Scientist: The target is a bacterial DUF305 domain-containing protein: MRSLILIALVAAGPAFAQMDHSGHGPSAGSGSSLAYEEANRAMHEAMSVPLTGDADVDFMRSMIPHHEGAVAMARVALEHGSDPEVRKLAEEVIQAQEAEIAFMKDWLTRHGH

The starting design is an antibody Fv, numbered sequentially along each chain: VH: QVQLVQSGAEVKKPGSSVKVSCKASGGSLSKFVLSWVRQAPGQGLEWMGWILPKNGITNYAQKFQGRVIITADESSNTAYMELNSLKSEDTAVYYCAKLGWTFDRSEGGTITYFRMIWGQGTMVTVSS VL: DIVLTQTPLSLPVSLGDQASISCRSSQSLLDEYRGNPLHWYLQKPGQSPKLLIYKVSNRASGVPDRFSGSGSGTDFTLKISRVEAEDLGVYFCSQVNEYLRATFGAGTKLELK

A model of the two together, with the target as the first chain:
């Protein structure tokens, strides 16, 4: 069963409006910045699973949310980005890592996890 | 414009094995997930498994686990499906298919997969 | 193990008729990341399947606009507004799950009366 890690709808928070030091105005209105921040937050939350002490199981359980985070960031790049080389890289990340996620989930299921 | 060309028809005896090839042209096999699907005469389509040729990982349908081996040879741009311990009910046309996908910005960035391009099929007949 | 049930299994028509084919899944296909991954293929006699419609309603390249798809969740429909001779063959619905595994409907044979 695919874990339904619901990426919560991002409500605009005051924390985004406080980024003001980089030589240009706040970028809190950037849809991509908000989307990257949410992808990163969701990834870190999902990676906080207890370790079992089985190195193979722990690798598989940890790498799934890591890969899901990479795919989420690639989706942001495809949604908001325009550079052809960046888009091509994001597409390649999605293609390979979605298949790897599917493999890892199936492996866990076959091994009782 | 990827094209998939499969090996020719085969007649096999029960208990033997068959290895069907699928050669890609117009693109690198390492760039996509390749799927194998079969169709018994007069029947529907049955998914067998897929391979990611870039690193060789596979996923097999439970029905074929232990009997099917899917491989890829990057140097020849060719994938293979080997089915062992053949039975008469394995008589079918065997297809390779490129797993394509699309990204839809209007739905919050959904990614959807489908079999985009199919080989011409390879008839495998298992009879005594 | 998602089962796709197509009705009818045989659909005799006259050229110029409307045609409607149903596909029902044993569980909802709706998914936050994948949308509704329900696809339609046409297999003409002696040929391999060809993608007709992907993700419920999107026509593949070169598919005429007389073909349309609709539905959501568990119930999906393919419609042909005006059947032509080149439309004859077997129509399959298919789904692809989060493991990139597929199942197919049994097919609907569109044939002349």
């Amino acid at each position: 069963m695919r874990s339904l890690i619901l990426i919560a709808l991002v409500a605009a928070g005051p924390a985004f409006a406080q980024m003001d030091h980089s030589g240009h105005g706040p970028s809190a209105g950037s849809g991509s910045s908000l989307a990257y921040e949410e992808a990163n937050r969701a990834m870190h939350e999902a990676m906080s699973v207890p370790l079992t002490g089985d190195a193979d199981v722990d690798f598989m359980r940890s790498m799934i949310p890591h890969h899901e985070g990479a795919v989420a960031m690639a989706r942001v790049a495809l949604e908001h980005g325009s550079d052809p080389e960046v888009r091509k890289l994001a597409e390649e990340v999605i293609q390979a890592q979605e298949a790897e996620i599917a493999f890892m989930k199936d492996w866990l299921t076959r091994h009782g996890h | 414009q990827v094209q998939l060309v499969q090996s020719g028809a085969e007649v096999k005896k029960p208990g033997s094995s068959v290895k069907v090839s699928c050669k890609a042209s117009g693109g690198s096999l390492s760039k996509f997930v390749l799927s194998w699907v079969r169709q018994a005469p007069g029947q529907g389509l049955e998914w067998m498994g897929w391979i990611l040729p870039k690193n060789g990982i596979t996923n097999y349908a439970q029905k074929f686990q232990g009997r099917v081996i899917i491989t890829a040879d990057e140097s020849s741009n060719t994938a293979y499906m080997e089915l062992n311990s053949l039975k008469s009910e394995d008589t079918a046309v065997y297809y390779c298919a490129k797993l394509g996908w699309t990204f839809d910005r209007s739905e919050g960035g959904t990614i959807t997969y489908f079999r985009m391009i199919w080989g011409q099929g390879t008839m495998v007949t298992v009879s005594s | 193990d998602i089962v796709l049930t197509q009705t009818p299994l045989s659909l005799p028509v006259s050229l110029g008729d409307q045609a409607s084919i149903s596909c029902r899944s044993s569980q909802s296909l709706l998914d936050e990341y994948r949308g509704n991954p329900l696809h339609w293929y046409l297999q003409k006699p002696g040929q391999s399947p060809k993608l007709l419609i992907y993700k419920v309603s999107n026509r593949a390249s070169g598919v005429p606009d007389r073909f349309s798809g609709s539905g959501s969740g568990t119930d999906f429909t393919l419609k042909i507004s005006r059947v032509e001779a080149e439309d004859l063959g077997v129509y399959f619905c298919s789904q692809v799950n989060e493991y990139l595994r597929a199942t197919f409907g049994a097919g609907t044979k569109l044939e002349l009366k």

How does it sit?

Colleague: Mostly against helices. VH CDR-H3 covers target Arg75, Leu78, Glu79 and the stretch from Glu91 to Glu98, while CDR-H2 lies on target Ala96, Ala99, Glu100 and Phe103. VH Lys31 and VL Arg101 form salt bridges with target Glu92 and Asp106, respectively, and VL CDR-L1 reaches the target's N-terminus. All these structures and binding effects are a model's presumably reasonable guesses, not measurements.

Scientist: VH Phe103 rests on target Arg75, Leu78 and Glu79. Is the interaction likely to be reinforced by VH p.Phe103Tyr?

Colleague: No, it is predicted to stay as is. The ring still meets Arg75 and Leu78 and adds a hydrogen bond to Glu79, perhaps merely replacing one with water. The VH Val33 backbone also bonds to target Gln95, while VH Trp101 loses target Ile94.

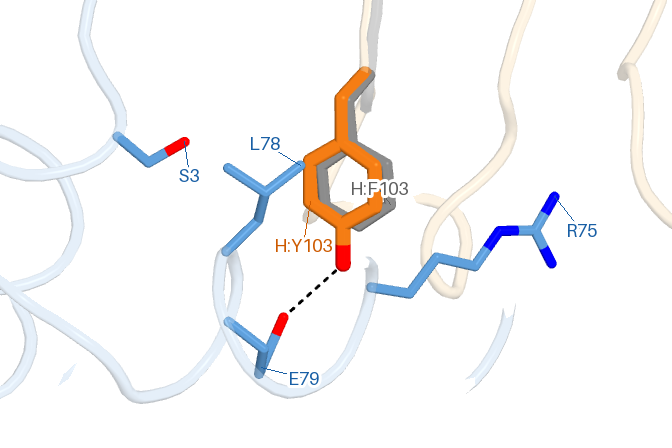
VH p.Phe103Tyr near target Arg75, Leu78 and Glu79, with the old side chain gray, the new one orange and target residues blue. Throughout, dashed lines are the polar contacts of just the one model drawn; the text goes by what most predictions agree on, which may be fewer bonds.

Scientist: VL Tyr33 bonds to the backbone of target Ile5 and leans on Ile7 and Arg75. Suppose VH p.Phe103Tyr + VL p.Tyr33Gln were present. Would this be a poorer binder?

Colleague: No, it is modelled as about equally good. The glutamine only grazes Arg75, suggesting that those N-terminal contacts contribute little.

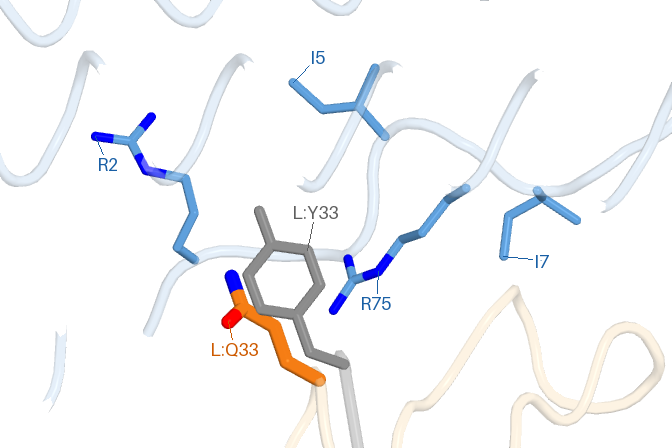
VL p.Tyr33Gln with target Ile5, Ile7 and Arg75.

Scientist: VL Glu32 just brushes target Ile5. Is the VL p.Glu32Tyr mutant stronger or weaker than the working design, our best so far?

Colleague: Neither; predicted binding is equivalent. The tyrosine finds no lasting contact, so its ring probably goes unused. The working design remains the starting one.

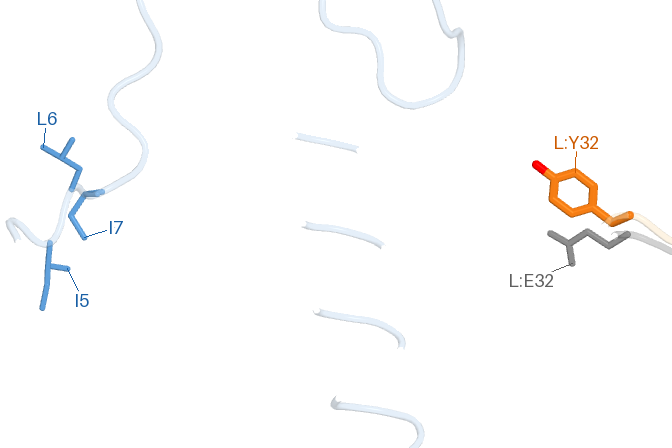
VL p.Glu32Tyr beside target Ile5, Leu6 and Ile7.

Scientist: VH Arg105 bonds to target Leu78's backbone and rests on Glu79, near the like-charged Arg87. VH Ile111 lies against target Arg75 and Ile94. Is VH p.Arg105Phe + p.Ile111Thr likely to reinforce the interaction?

Colleague: No, the prediction is essentially unchanged. The phenylalanine covers Leu78 and Glu79; the threonine bonds to Arg75 and touches target Glu98. Relief from charge repulsion may offset the lost backbone bond and Ile94 contact, but the swaps can't be separated.

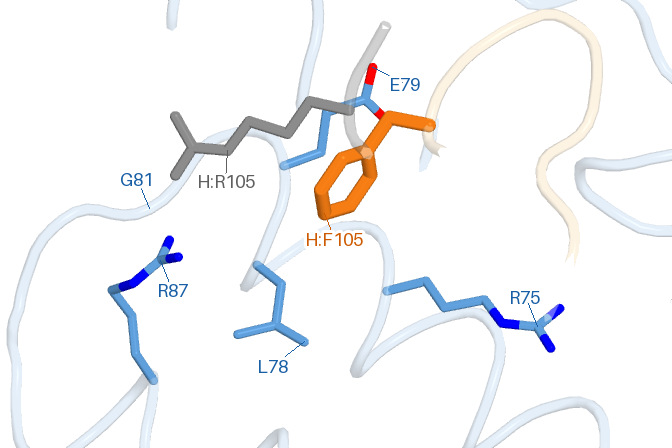
VH p.Arg105Phe among target Leu78, Glu79 and Arg87.

Scientist: Suppose that same arginine, by target Leu78, Glu79 and Arg87, changes alone, as VH p.Arg105Tyr. Would binding suffer?

Colleague: No, it is expected to be about as good. Tyrosine lies on Leu78 and Glu79 and hydrogen-bonds to Arg87. The position seems to accept either a ring or arginine.

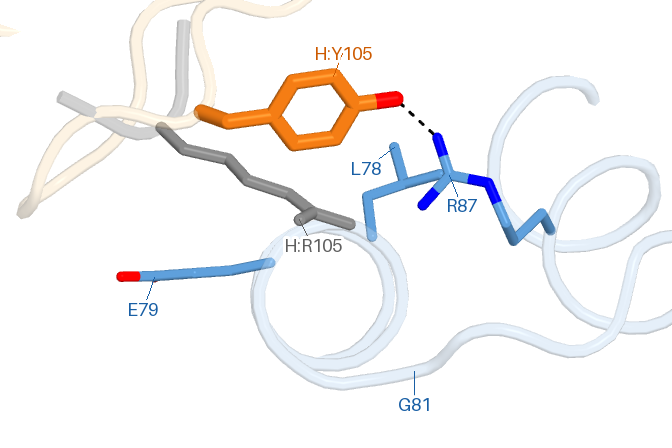
VH p.Arg105Tyr with target Leu78, Glu79 and Arg87.

Scientist: The VH Gly108 backbone bonds to target Arg75. Which describes VH p.Gly108Pro, stronger or weaker?

Colleague: A stronger binder, by prediction, and it becomes the working design. Proline makes no stable target contact, but the VH Leu99 backbone gains a bond to target Gln95. Since proline restricts the backbone, it may reposition CDR-H3 in this sequence.

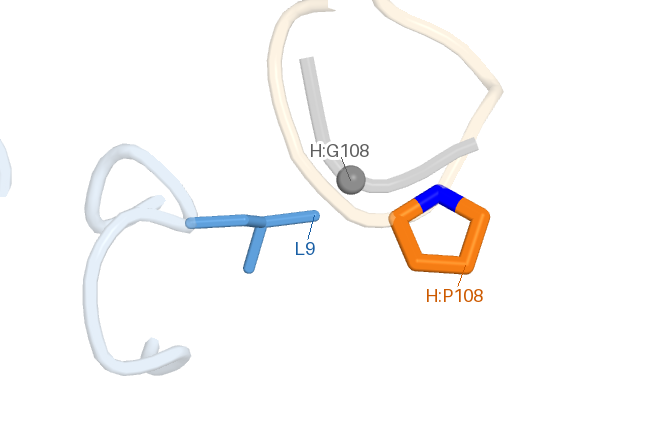
VH p.Gly108Pro near target Leu9.

Scientist: VH Lys54, in CDR-H2, grazes target Ala96. Is VH p.Lys54Arg likely to reinforce the interaction?

Colleague: No, it is predicted to undermine it. Arginine forms a salt bridge with target Glu100, yet VH Trp101 loses contact with target Leu78. An exposed ion pair may be worth too little to offset a shift elsewhere.

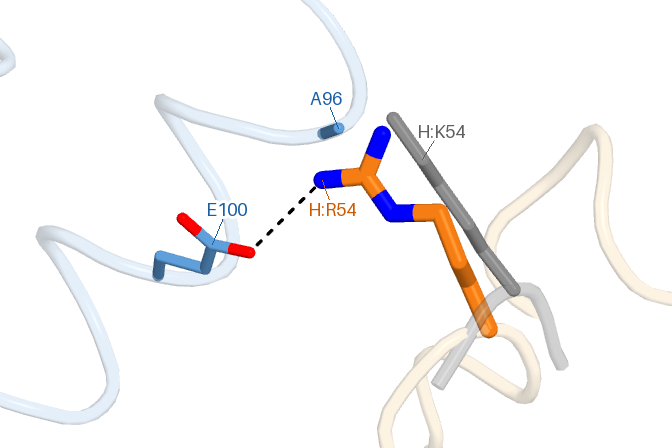
VH p.Lys54Arg with target Ala96 and Glu100.

Scientist: VH Trp101 now touches target Leu78, Glu91, Ile94 and Gln95, hydrogen-bonding to the last. Suppose we have VH p.Trp101Leu. Is that a poorer binder?

Colleague: No, the model expects a better one, so this swap is carried forward too. Leucine gives up Leu78 and the hydrogen bond but keeps the other contacts, and the VH Val33 backbone bonds to Gln95. The smaller side chain probably lets the helix settle against the binder's backbone.

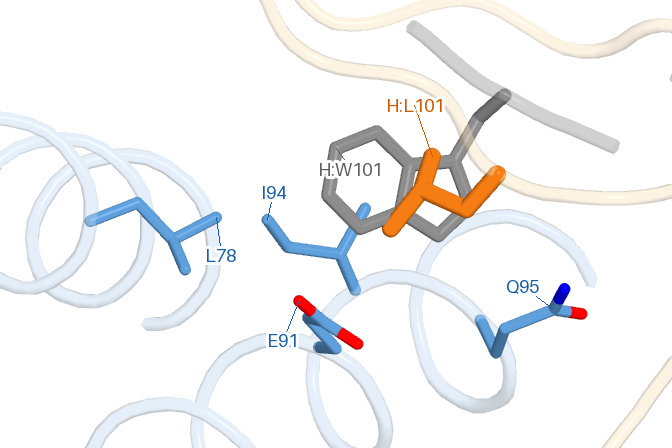
VH p.Trp101Leu with target Leu78, Glu91, Ile94 and Gln95.

Scientist: VH Thr58 skims target Phe103, and VH Gly109 skims target Glu79. Is VH p.Thr58Ala + p.Gly109Arg stronger or weaker?

Colleague: Neither; computed binding is equivalent. Both residues stay peripheral, and the arginine forms no salt bridge with Glu79. VH Arg105 loses its bond to target Leu78's backbone at no evident cost.

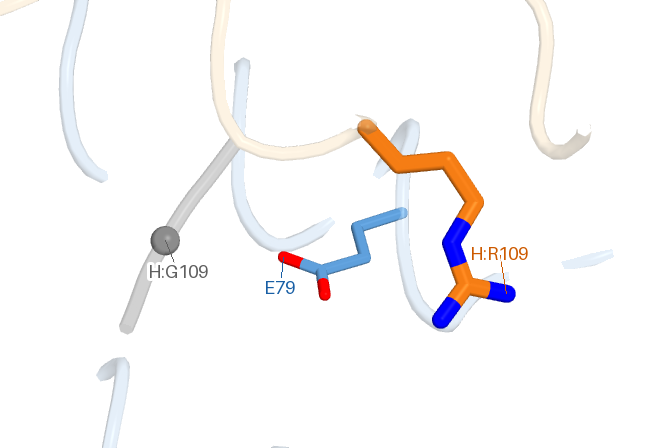
VH p.Gly109Arg beside target Glu79.

Scientist: VH Leu52 sits on target Ala96 and Ala99, and VH Phe114 on target Gln95 and Glu98. Is VH p.Leu52Pro + p.Phe114Trp likely to reinforce the interaction?

Colleague: No, the prediction has it badly undermined. Tryptophan keeps the phenylalanine's partners, but proline loses hold of the target, and VH Asn55 and Ile57 both let go of target Glu100. I suspect proline distorts CDR-H2, though neither swap is seen alone.

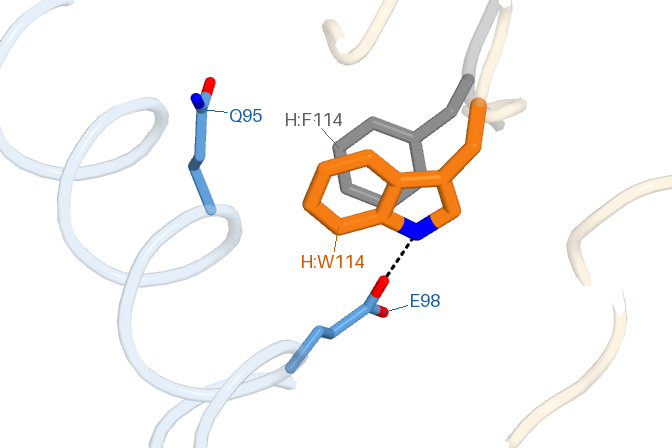
VH p.Phe114Trp against target Gln95 and Glu98.

Scientist: VH Leu101 touches target Glu91, Ile94 and Gln95, while VL Asn36 has no regular target partner. Suppose VH p.Leu101Trp + VL p.Asn36Gln were present. A poorer binder?

Colleague: Yes, predicted to be far poorer. The glutamine makes no stable contact either. Tryptophan touches the same residues as leucine, but VH Val33 loses its bond to Gln95. Crowding by the ring is plausible, though the VL swap could contribute.

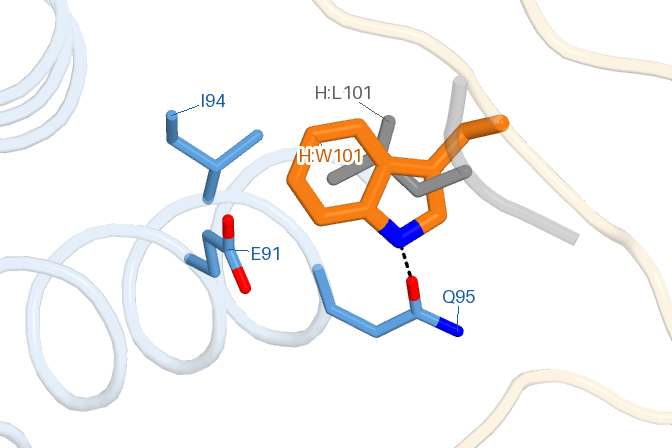
VH p.Leu101Trp with target Glu91, Ile94 and Gln95.

Scientist: VH Glu107 has no lasting contact with the target. Is VH p.Glu107Asp stronger or weaker?

Colleague: Neither, according to the prediction. Aspartate keeps the charge and also stays off the target, so side-chain length probably matters little here. The working design stands.

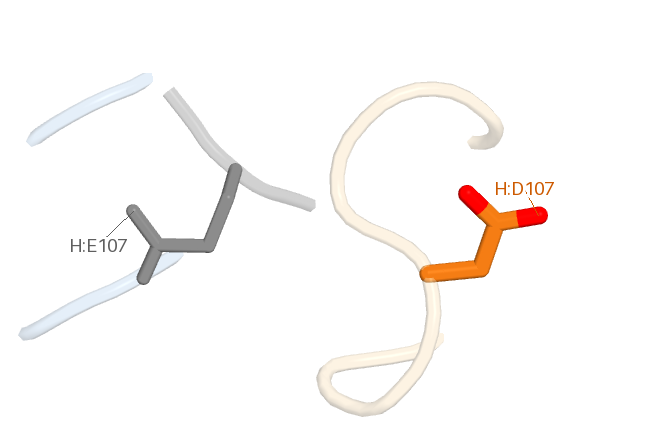
VH p.Glu107Asp, with no target residue close enough to draw.

Scientist: VH Pro108 now grazes target Glu79, and VH Arg115 makes no stable target contact. Is VH p.Pro108Gly + p.Arg115Phe likely to reinforce the interaction?

Colleague: Yes, it is predicted to, and this mutant becomes the working design. Glycine only brushes target Arg75 and phenylalanine stays off the target, so contacts don't explain the gain. The ring might support the base of CDR-H3, but its effect isn't isolated. Proline at 108 is evidently dispensable in this setting.

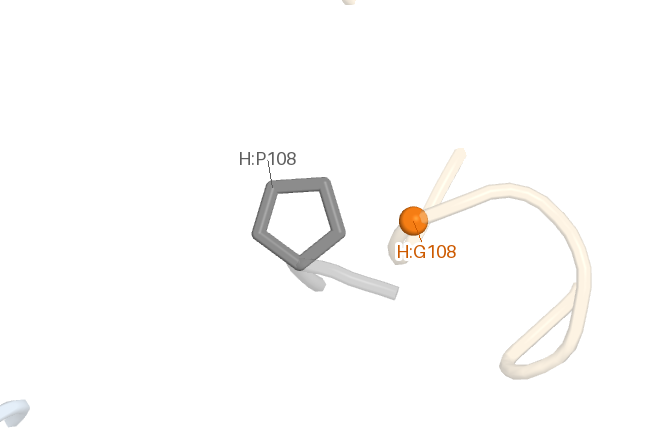
VH p.Pro108Gly, with no target residue close enough to draw.

Scientist: VH Leu101 still rests on target Glu91, Ile94 and Gln95. Suppose VH p.Leu101Trp comes alone. Would binding be poorer?

Colleague: Yes, far poorer in the model. Tryptophan reaches target Leu78 and hydrogen-bonds to Gln95, but VH Val33 and Leu99 both lose their backbone bonds to Gln95. This swap suffices for the drop, probably because the bulky ring keeps Gln95 from those partners.

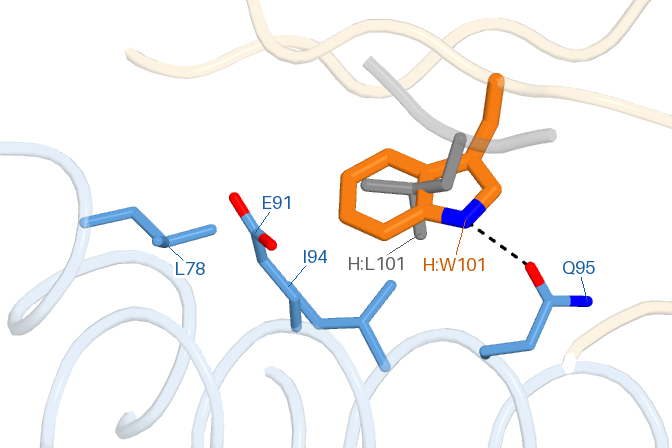
VH p.Leu101Trp among target Leu78, Glu91, Ile94 and Gln95.

Scientist: Which design is best overall?

Colleague: The one with VH p.Trp101Leu + p.Arg115Phe, and glycine restored at 108. It is predicted to bind far better than the start, with a confidently modelled interface. Its sequence is: VH: QVQLVQSGAEVKKPGSSVKVSCKASGGSLSKFVLSWVRQAPGQGLEWMGWILPKNGITNYAQKFQGRVIITADESSNTAYMELNSLKSEDTAVYYCAKLGLTFDRSEGGTITYFFMIWGQGTMVTVSS VL: DIVLTQTPLSLPVSLGDQASISCRSSQSLLDEYRGNPLHWYLQKPGQSPKLLIYKVSNRASGVPDRFSGSGSGTDFTLKISRVEAEDLGVYFCSQVNEYLRATFGAGTKLELK

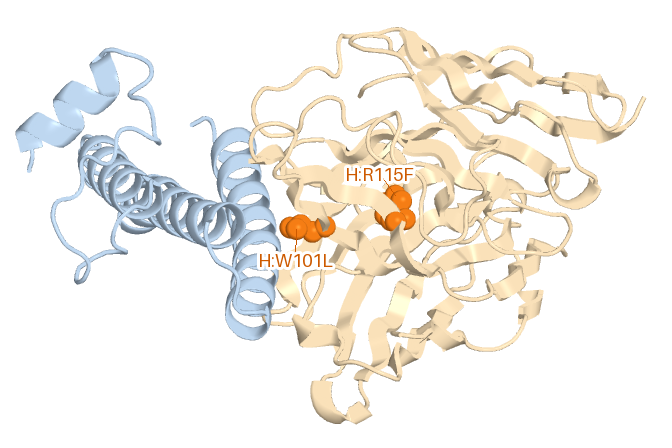
The final complex, with the target pale blue, the binder pale orange and the side chains that differ from the start as orange spheres.

Scientist: So what does this target want from a binder?

Colleague: The predictions favor a close fit around target Gln95: leucine at VH 101 against target Glu91 and Ile94, with the VH Val33 and Leu99 backbones bonding to Gln95. The Val33 bond also appears without any gain, so the whole fit seems to matter.

Nearby, the best design lays hydrophobic VH Trp50, Leu52 and Ile57 and VL Leu100 over the patch around target Ala96, Ala99 and Phe103. Its polar partners include VH Lys31 for target Glu92, VH Asn55 for target Glu100 and VH Tyr113 for target Glu98. Most of these are never varied, so their individual worth is unknown.

By target Leu78 and Glu79, either phenylalanine or tyrosine serves at VH 103, and arginine or a ring at VH 105. Phenylalanine at VH 115 is favored in combination with glycine at 108, while contacts with the target's N-terminus seem optional. The predictions argue against tryptophan at VH 101, arginine at VH 54, and proline at VH 52 paired with tryptophan at VH 114. Against this target, they reward fit more than added bulk or an extra salt bridge.